The target is an IrrE N-terminal-like domain-containing protein from Bacillaceae.

Target sequence: MNYQFTPLEDSVRYLYQKLHINVPSQIDMISIASNLGIWLHFVDFESAAIDRNGLYSILINRSLSSQQQWEDFGHELGHVLFHCGHQWFLPEGFIAYQENKANNFALQFCVPTFMLLKLSPPPTKREFIHEVSTTFNVTPLFASRRIEHFENQILGITYSQKFREAISSC

Starting minibinder sequence: MFRYDFIFFSPEVYRRFFRRALRLFERGYSPSEIFEYFADIYSRSGLTPEENREAQIDTVLMLQDAYREYERRRR

Predicted starting complex, target first:
């Protein structure tokens, strides 16, 4: 199967390449923030992102597990990189749209496609969830959501290839 | 979540803390070190949890202002 990267997946791959991160063991949240020029602070309240005068800060709830902190970092980084307005002035539906974009970014940033493709999936989905969770330091729920997204991408590619092959042989 | 206005600092508190933050940047302290310096002050100040949250957010905003001034002075 030739996996076809989406624009977001390509952007994440490029970002990791610029950071010289090629394998999961090289992932370090503090180093990533530093190399991106994003200030990282640990706080006693819910995680957030702040933009002021073109400087970005990510605040991470220090009481969370390391897995949840990594997931929160991915979510807030999604806001930093792809923010298209101030939430204070936005309609409720647009705020939900921005949160969905940040969640989708977090899934693909915290468990990057180019690294995920290098794994040999084990025989069961339960085992695959565990492997992704431990390899990328994410919760089992997050790993499950990521694998579902990944499998849906593969299904979409497969059907598109079969359609193009069918019309070409005519 | 993005923040654009101070919610806890009075103008007098802002000016005092801004000057201190600027001096700490000039001494070579990192943004993280300076944030922890202020967070430690708040932890000893008897603030409610909400006041502490607001003070810490305002500190981040103030540090971003102080860092811009620090950069300007180095040029």
């Amino acid at each position: 199967m030739n996996y076809q990267f989406t624009p977001l997946e390509d952007s994440v791959r490029y970002l990791y390449q610029k950071l010289h991160i090629n394998v999961p063991s090289q992932i370090d949240m503090i180093s990533i923030a530093s190399n991106l020029g994003i200030w990282l602070h640990f706080v006693d309240f819910e995680s957030a992102a702040i933009d002021r005068n073109g400087l970005y800060s990510i605040l991470i709830n220090r009481s969370l597990s390391s897995q949840q902190q990594w997931e929160d970092f991915g979510h807030e980084l999604g806001h930093v990189l792809f923010h298209c307005g101030h939430q204070w002035f936005l309609p409720e539906g647009f705020i939900a749209y921005q949160e969905n974009k940040a969640n989708n970014f977090a899934l693909q940033f915290c468990v990057p496609t180019f690294m995920l493709l290098k794994l040999s999936p084990p025989p069961t989905k339960r085992e695959f969830i565990h492997e992704v969770s431990t390899t990328f330091n994410v919760t089992p729920l997050f790993a499950s959501r990521r694998i579902e997204h990944f499998e849906n991408q593969i299904l979409g590619i497969t059907y598109s290839q079969k359609f193009r092959e069918a019309i070409s042989s005519c | 979540m993005f923040r654009y206005d101070f919610i806890f600092f009075s103008p007098e508190v802002y000016r005092r803390f801004f000057r201190r933050a600027l001096r700490l940047f000039e001494r070579g302290y990192s943004p993280s070190e300076i944030f922890e310096y202020f967070a430690d002050i708040y932890s000893r100040s008897g603030l409610t949890p909400e006041e502490n949250r607001e003070a810490q957010i305002d500190t981040v905003l103030m540090l971003q202002d102080a860092y811009r001034e620090y950069e300007r002075r180095r040029r």

All structures and effects described here come from computation, not from experiment.

The first design is Y4P+P31L. The binder's Y4, in a loop, touches target H86 and makes a backbone hydrogen bond to target R52, while P31, in helix 2, rests on target W39. On this prediction, the pair would make binding much weaker, so the starting design stays. P4 keeps the hydrogen bond and meets target W88, and L31 reaches target W39 and H41. However, binder D65 loses its hydrogen bond to target N53, and binder R68 leaves target L55, suggesting that helix 3 sits less well.

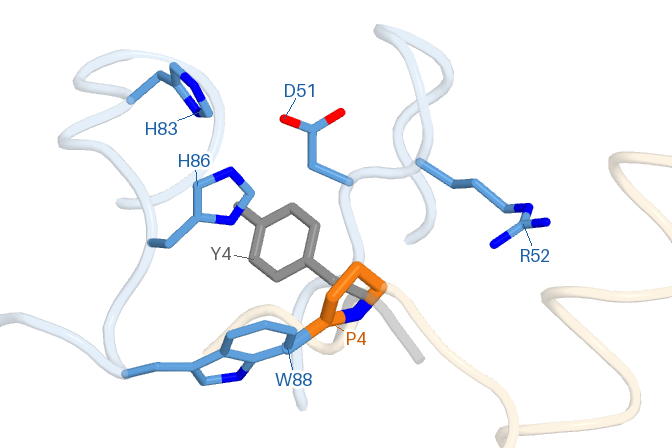
Y4P near target R52, H86 and W88, with the old side chain gray, the new one orange and target residues blue. In every panel, a dashed line is a polar contact in that particular model; the text counts only contacts that most of the models share.

L61Y+L63T+D65Q alters helix 3, where L61 touches target R52, L63 touches target W39, and D65 forms a salt bridge with target R52 and a hydrogen bond with target N53. The change greatly decreases predicted affinity and is dropped. Y61 adds target I50 and T63 keeps its contact, but Q65 has no steady partner. Losing the negative charge opposite the arginine is a likely cause.

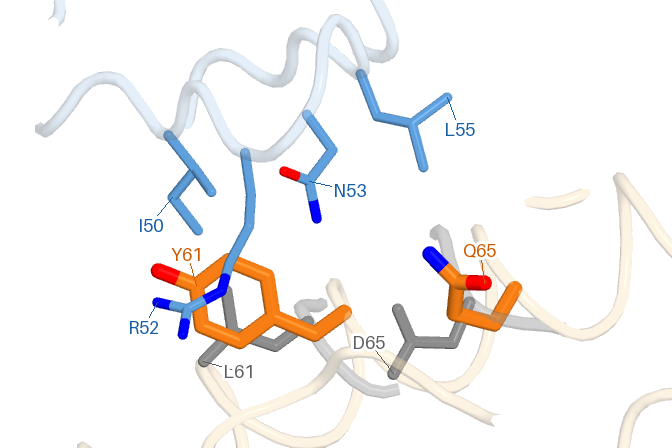
L61Y and D65Q beside target I50, R52 and N53.

In A39V+R53K, the binder's A39, in helix 2, has no steady target contact, and its R53, in helix 3, lies against target F45. With these substitutions introduced, predicted affinity rises, making this the best design so far. K53 keeps the aromatic contact and adds a salt bridge to target E46, while binder V60 gains target H41. The new charge pair plausibly helps, although V39, still without a target partner, could contribute indirectly.

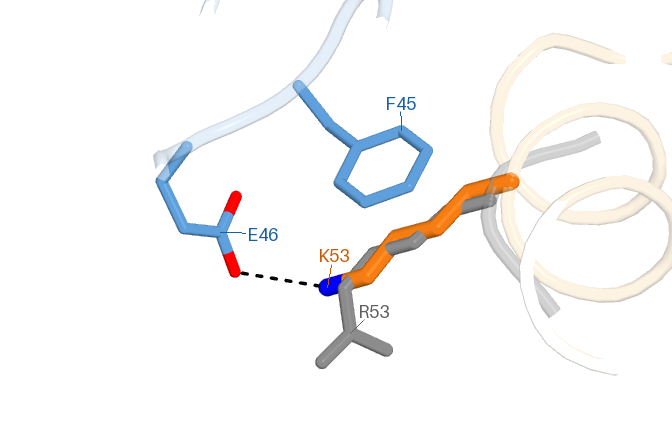
R53K beside target F45 and E46.

Next comes Y4L+E36D+D65E. Binder Y4 now touches target I50, while E36, in helix 2, and D65 form salt bridges with target R62 and R52, respectively. This binder is predicted to bind far more weakly than the best design so far and is set aside. L4 only grazes target R52, D36 loses its bridge, and E65 keeps its bridge but not the hydrogen bond to target N53. Both acids retain their charge, so side-chain length may matter too.

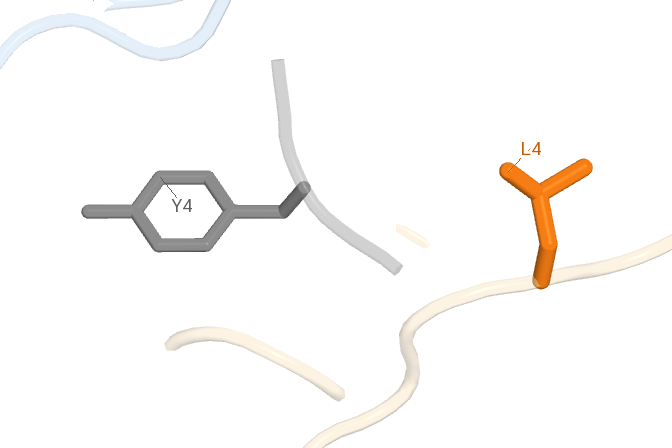
Y4L, with the old binder laid onto the new pose and no target residue close enough to draw.

F2L+P31A+L61P replaces the loop residue F2, which touches target A48, along with P31 and L61, which touch target W39 and R52. I'd call it a heavy loser for predicted binding, and it is not kept. L2 makes a backbone hydrogen bond with target A49, and the other two positions keep their partners. Proline tends to distort a helix, which may explain why binder D65, one turn away, loses its bond to target N53.

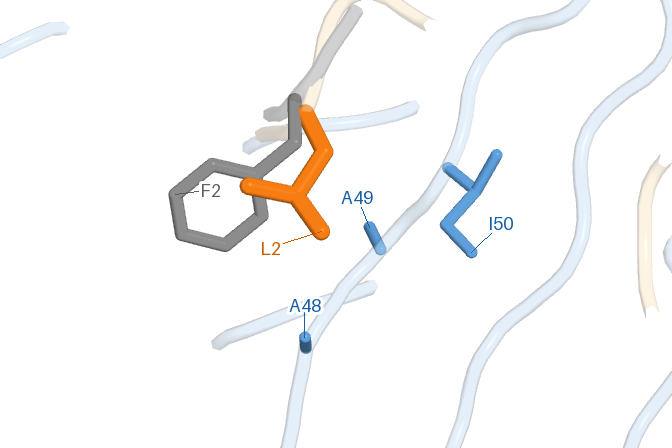
F2L beside target A48, A49 and I50.

In F35T+R68L, F35 of helix 2 lies against target H41 and V43, and R68 of helix 3 touches target L55 and hydrogen-bonds to the backbone of target N53. Relative to the best design so far, the pair is predicted to make a far poorer binder and is discarded. No reliable pose emerges, so new contacts cannot be read. Threonine probably covers too little of the ring's space, and a leucine side chain cannot donate a hydrogen bond.

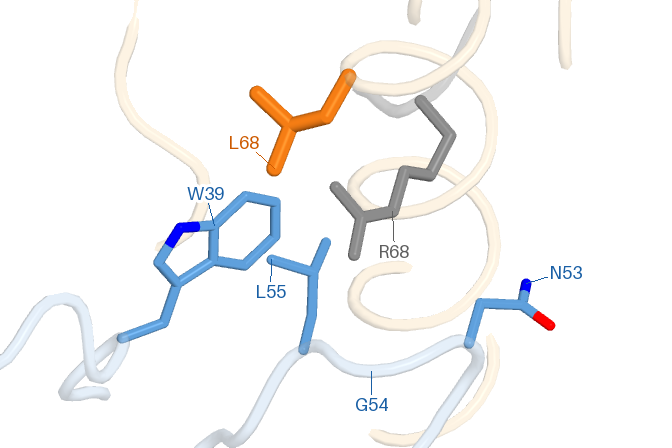
R68L near target W39, N53 and L55, with the variant laid onto the earlier design's pose.

V60L+L61Y enlarges neighbours in helix 3: V60 touches target H41 and I50, and L61 touches target R52. On this prediction, the pair would make binding weaker, so it is left behind. L60 adds target L59 and Y61 adds target I50, while binder F6 leaves target R52. These contacts do not clearly explain the loss, though two larger side chains might crowd the interface.

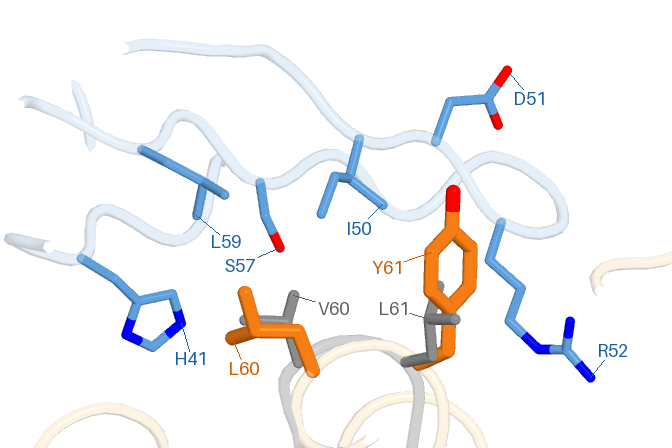
V60L and L61Y among target H41, I50, R52 and L59.

F6L+I57M+Y67H changes the loop residue F6, which touches target R52, and the helix 3 residues I57 and Y67, which touch target F45 and W39. The change decreases predicted affinity and is not carried forward. M57 additionally reaches target I50 and L59, but L6 has no steady partner. H67 stays on target W39, yet nearby contacts with target N53 and L55 are lost, so the smaller ring may support this end of the helix less well.

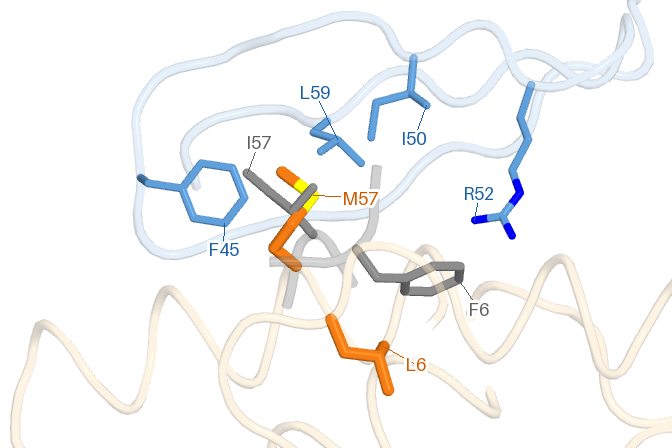
I57M and F6L near target F45, I50, R52 and L59.

In F35M+K53P+Q64Y, F35 covers target H41 and V43, and K53 engages target F45 and E46. Q64, in helix 3, touches target W39, R52 and L55 and hydrogen-bonds to that leucine's backbone. With these substitutions introduced, predicted affinity falls sharply, and the design is dropped. The binder cannot be placed with confidence. A lost ring, a proline within a helix and added bulk at position 64 could each be responsible.

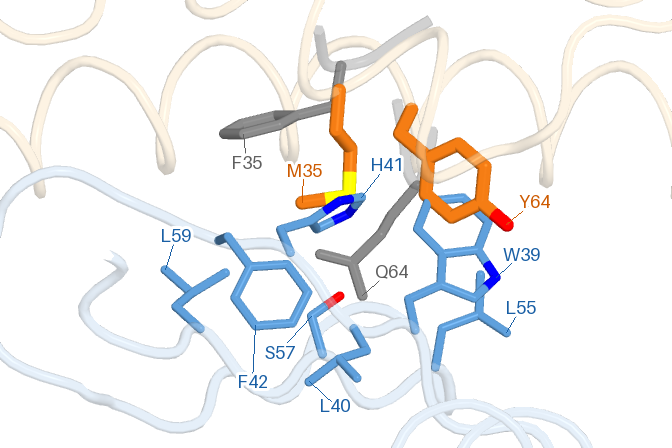
Q64Y and F35M near target W39, H41, L55 and S57, with the variant laid onto the earlier design's pose.

F35Y+Q56R+D65E changes the ring over target H41 and V43, a helix 3 glutamine touching target F45, and the aspartate paired with target R52. This binder is expected to bind far more weakly than the best design so far, which stands. R56 gains a salt bridge to target D44 and E65 keeps its own, but Y35 loses target V43, E65 misses target N53, and binder L63 leaves target W39. Extra charge pairs apparently cannot offset a poorer fit.

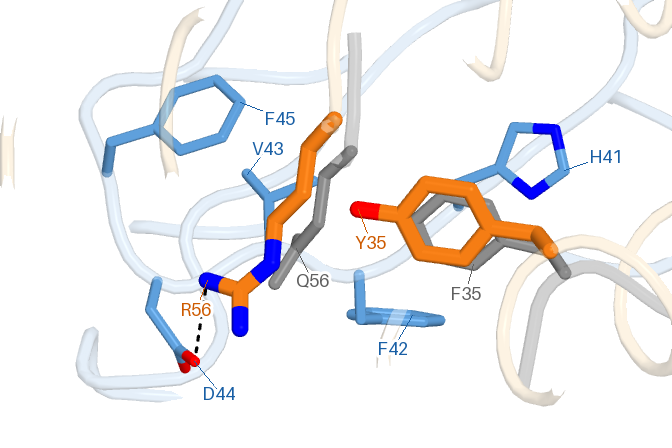
F35Y and Q56R beside target H41, V43, D44 and F45.

In F6M+E36N+I57A, the old residues engage target R52, R62 and F45, respectively. I'd call the combination about neutral for predicted binding, and it is not adopted. M6 only brushes its partner, N36 loses the salt bridge, and A57 still reaches the target's ring. Either the lost contacts matter little, or new ones, including hydrogen bonds from binder Q56 to target D44, compensate.

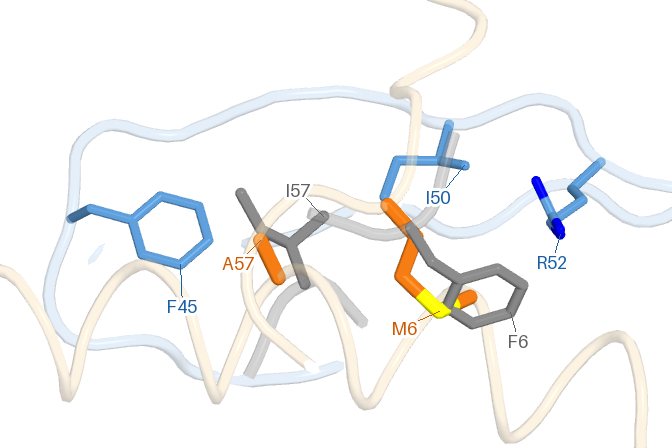
I57A and F6M near target F45, I50 and R52.

V13L+L61Y+Q64S changes V13, in helix 1 with no steady target contact, L61 on target R52, and Q64 among target W39, R52 and L55. The set makes a better binder by prediction and becomes the best design so far. L13 still has no target partner, Y61 spans target I50 and R52, and S64 touches target R52 and L55 without the former hydrogen bond. L61Y has appeared in two losing designs, so context seems to matter: the small serine may make room for the tyrosine.

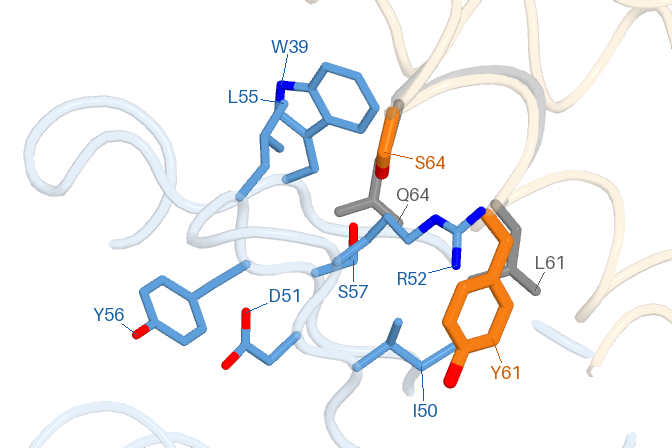
Q64S and L61Y among target W39, I50, R52 and L55.

P31R+Y67M replaces two residues that touch target W39, with Y67 also reaching target L55. On this prediction, the pair would make binding much weaker, so it is rejected. Both new residues still meet the tryptophan, but binder F25 no longer does, and M67 misses target L55. Flexible chains probably enclose the tryptophan less well than the rings they replace.

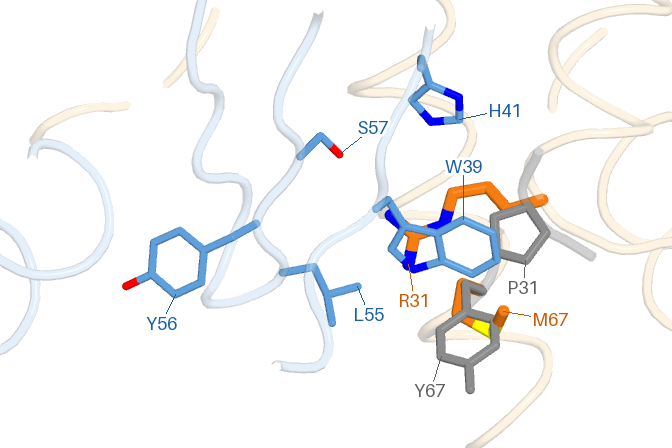
P31R and Y67M around target W39, H41 and L55.

V39A+N52L restores alanine at a binder position with no steady target contact and replaces N52 of helix 3, which only grazes target D44. The change leaves predicted affinity essentially unaltered and is not kept. L52 rests against target D44 and binder Q56 hydrogen-bonds to it, while contacts with target F45 and L55 are lost. The tolerated reversal hints that R53K supplied the earlier gain, though N52L could mask a cost.

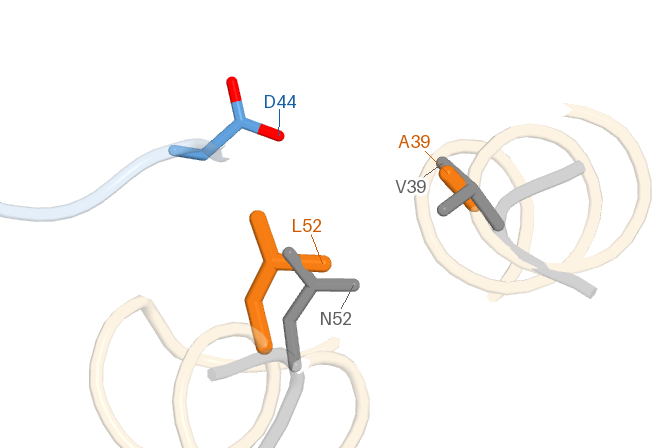
N52L and V39A, shown with target D44.

K53R+S64Q+R68L restores two starting residues and replaces a third. K53 engages target F45 and E46, S64 touches target R52 and L55, and R68 hydrogen-bonds to the backbone of target N53. With these substitutions introduced, predicted affinity falls steeply, and they are discarded. Q64 forms hydrogen bonds to target L55 and S57, but binder R53 lacks the bridge to target E46, and L68 merely touches target L55. Undoing earlier gains and losing the backbone bond may both contribute.

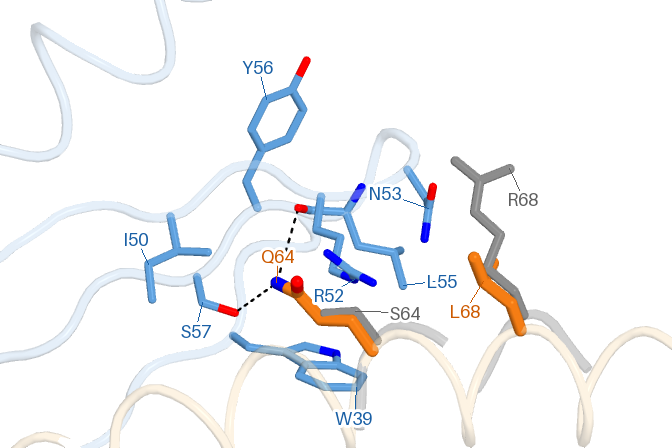
S64Q and R68L near target W39, N53, L55 and S57.

The best design overall is V13L+A39V+R53K+L61Y+Q64S. It is predicted to bind far better than the start, with a confidently modelled interface.

Final sequence: MFRYDFIFFSPELYRRFFRRALRLFERGYSPSEIFEYFVDIYSRSGLTPEENKEAQIDTVYMLSDAYREYERRRR

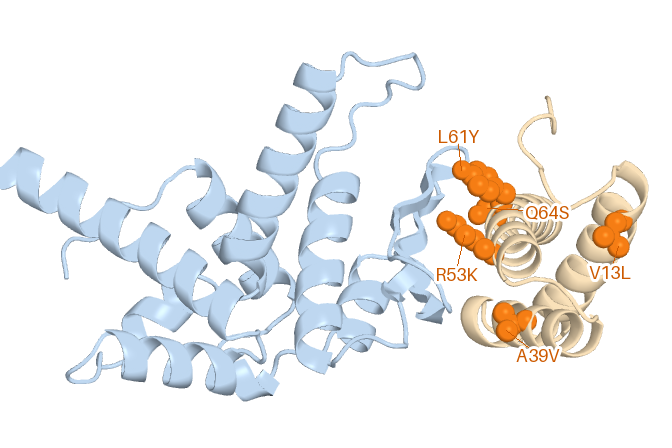
The final complex, with the target pale blue, the binder pale orange and side chains that differ from the start as orange spheres.

The predictions favor a binder that lays helices 2 and 3 across the target's strands and adjoining loops. Binder F25, P31, L63 and Y67 provide a largely nonpolar surround for target W39, binder F35 covers target H41 and V43, and binder V60 meets target I50. Tyrosine at binder position 61 is favored in the company of serine at 64 and leucine at 13. The preferred polar contacts are lysine at 53 for target E46, aspartate at 65 for target R52, and arginine at 68 for the backbone of target N53. Binder positions 6, 36, 39, 52 and 57 appear more tolerant.

Because substitutions always come in groups here, each preference is an inference. Still, the predictions argue against prolines in helix 3, against enlarging positions 60 and 61 together, and against replacing binder Y4, P31, F35, D65, Y67 or R68, even with close relatives such as tyrosine at 35 or glutamate at 65.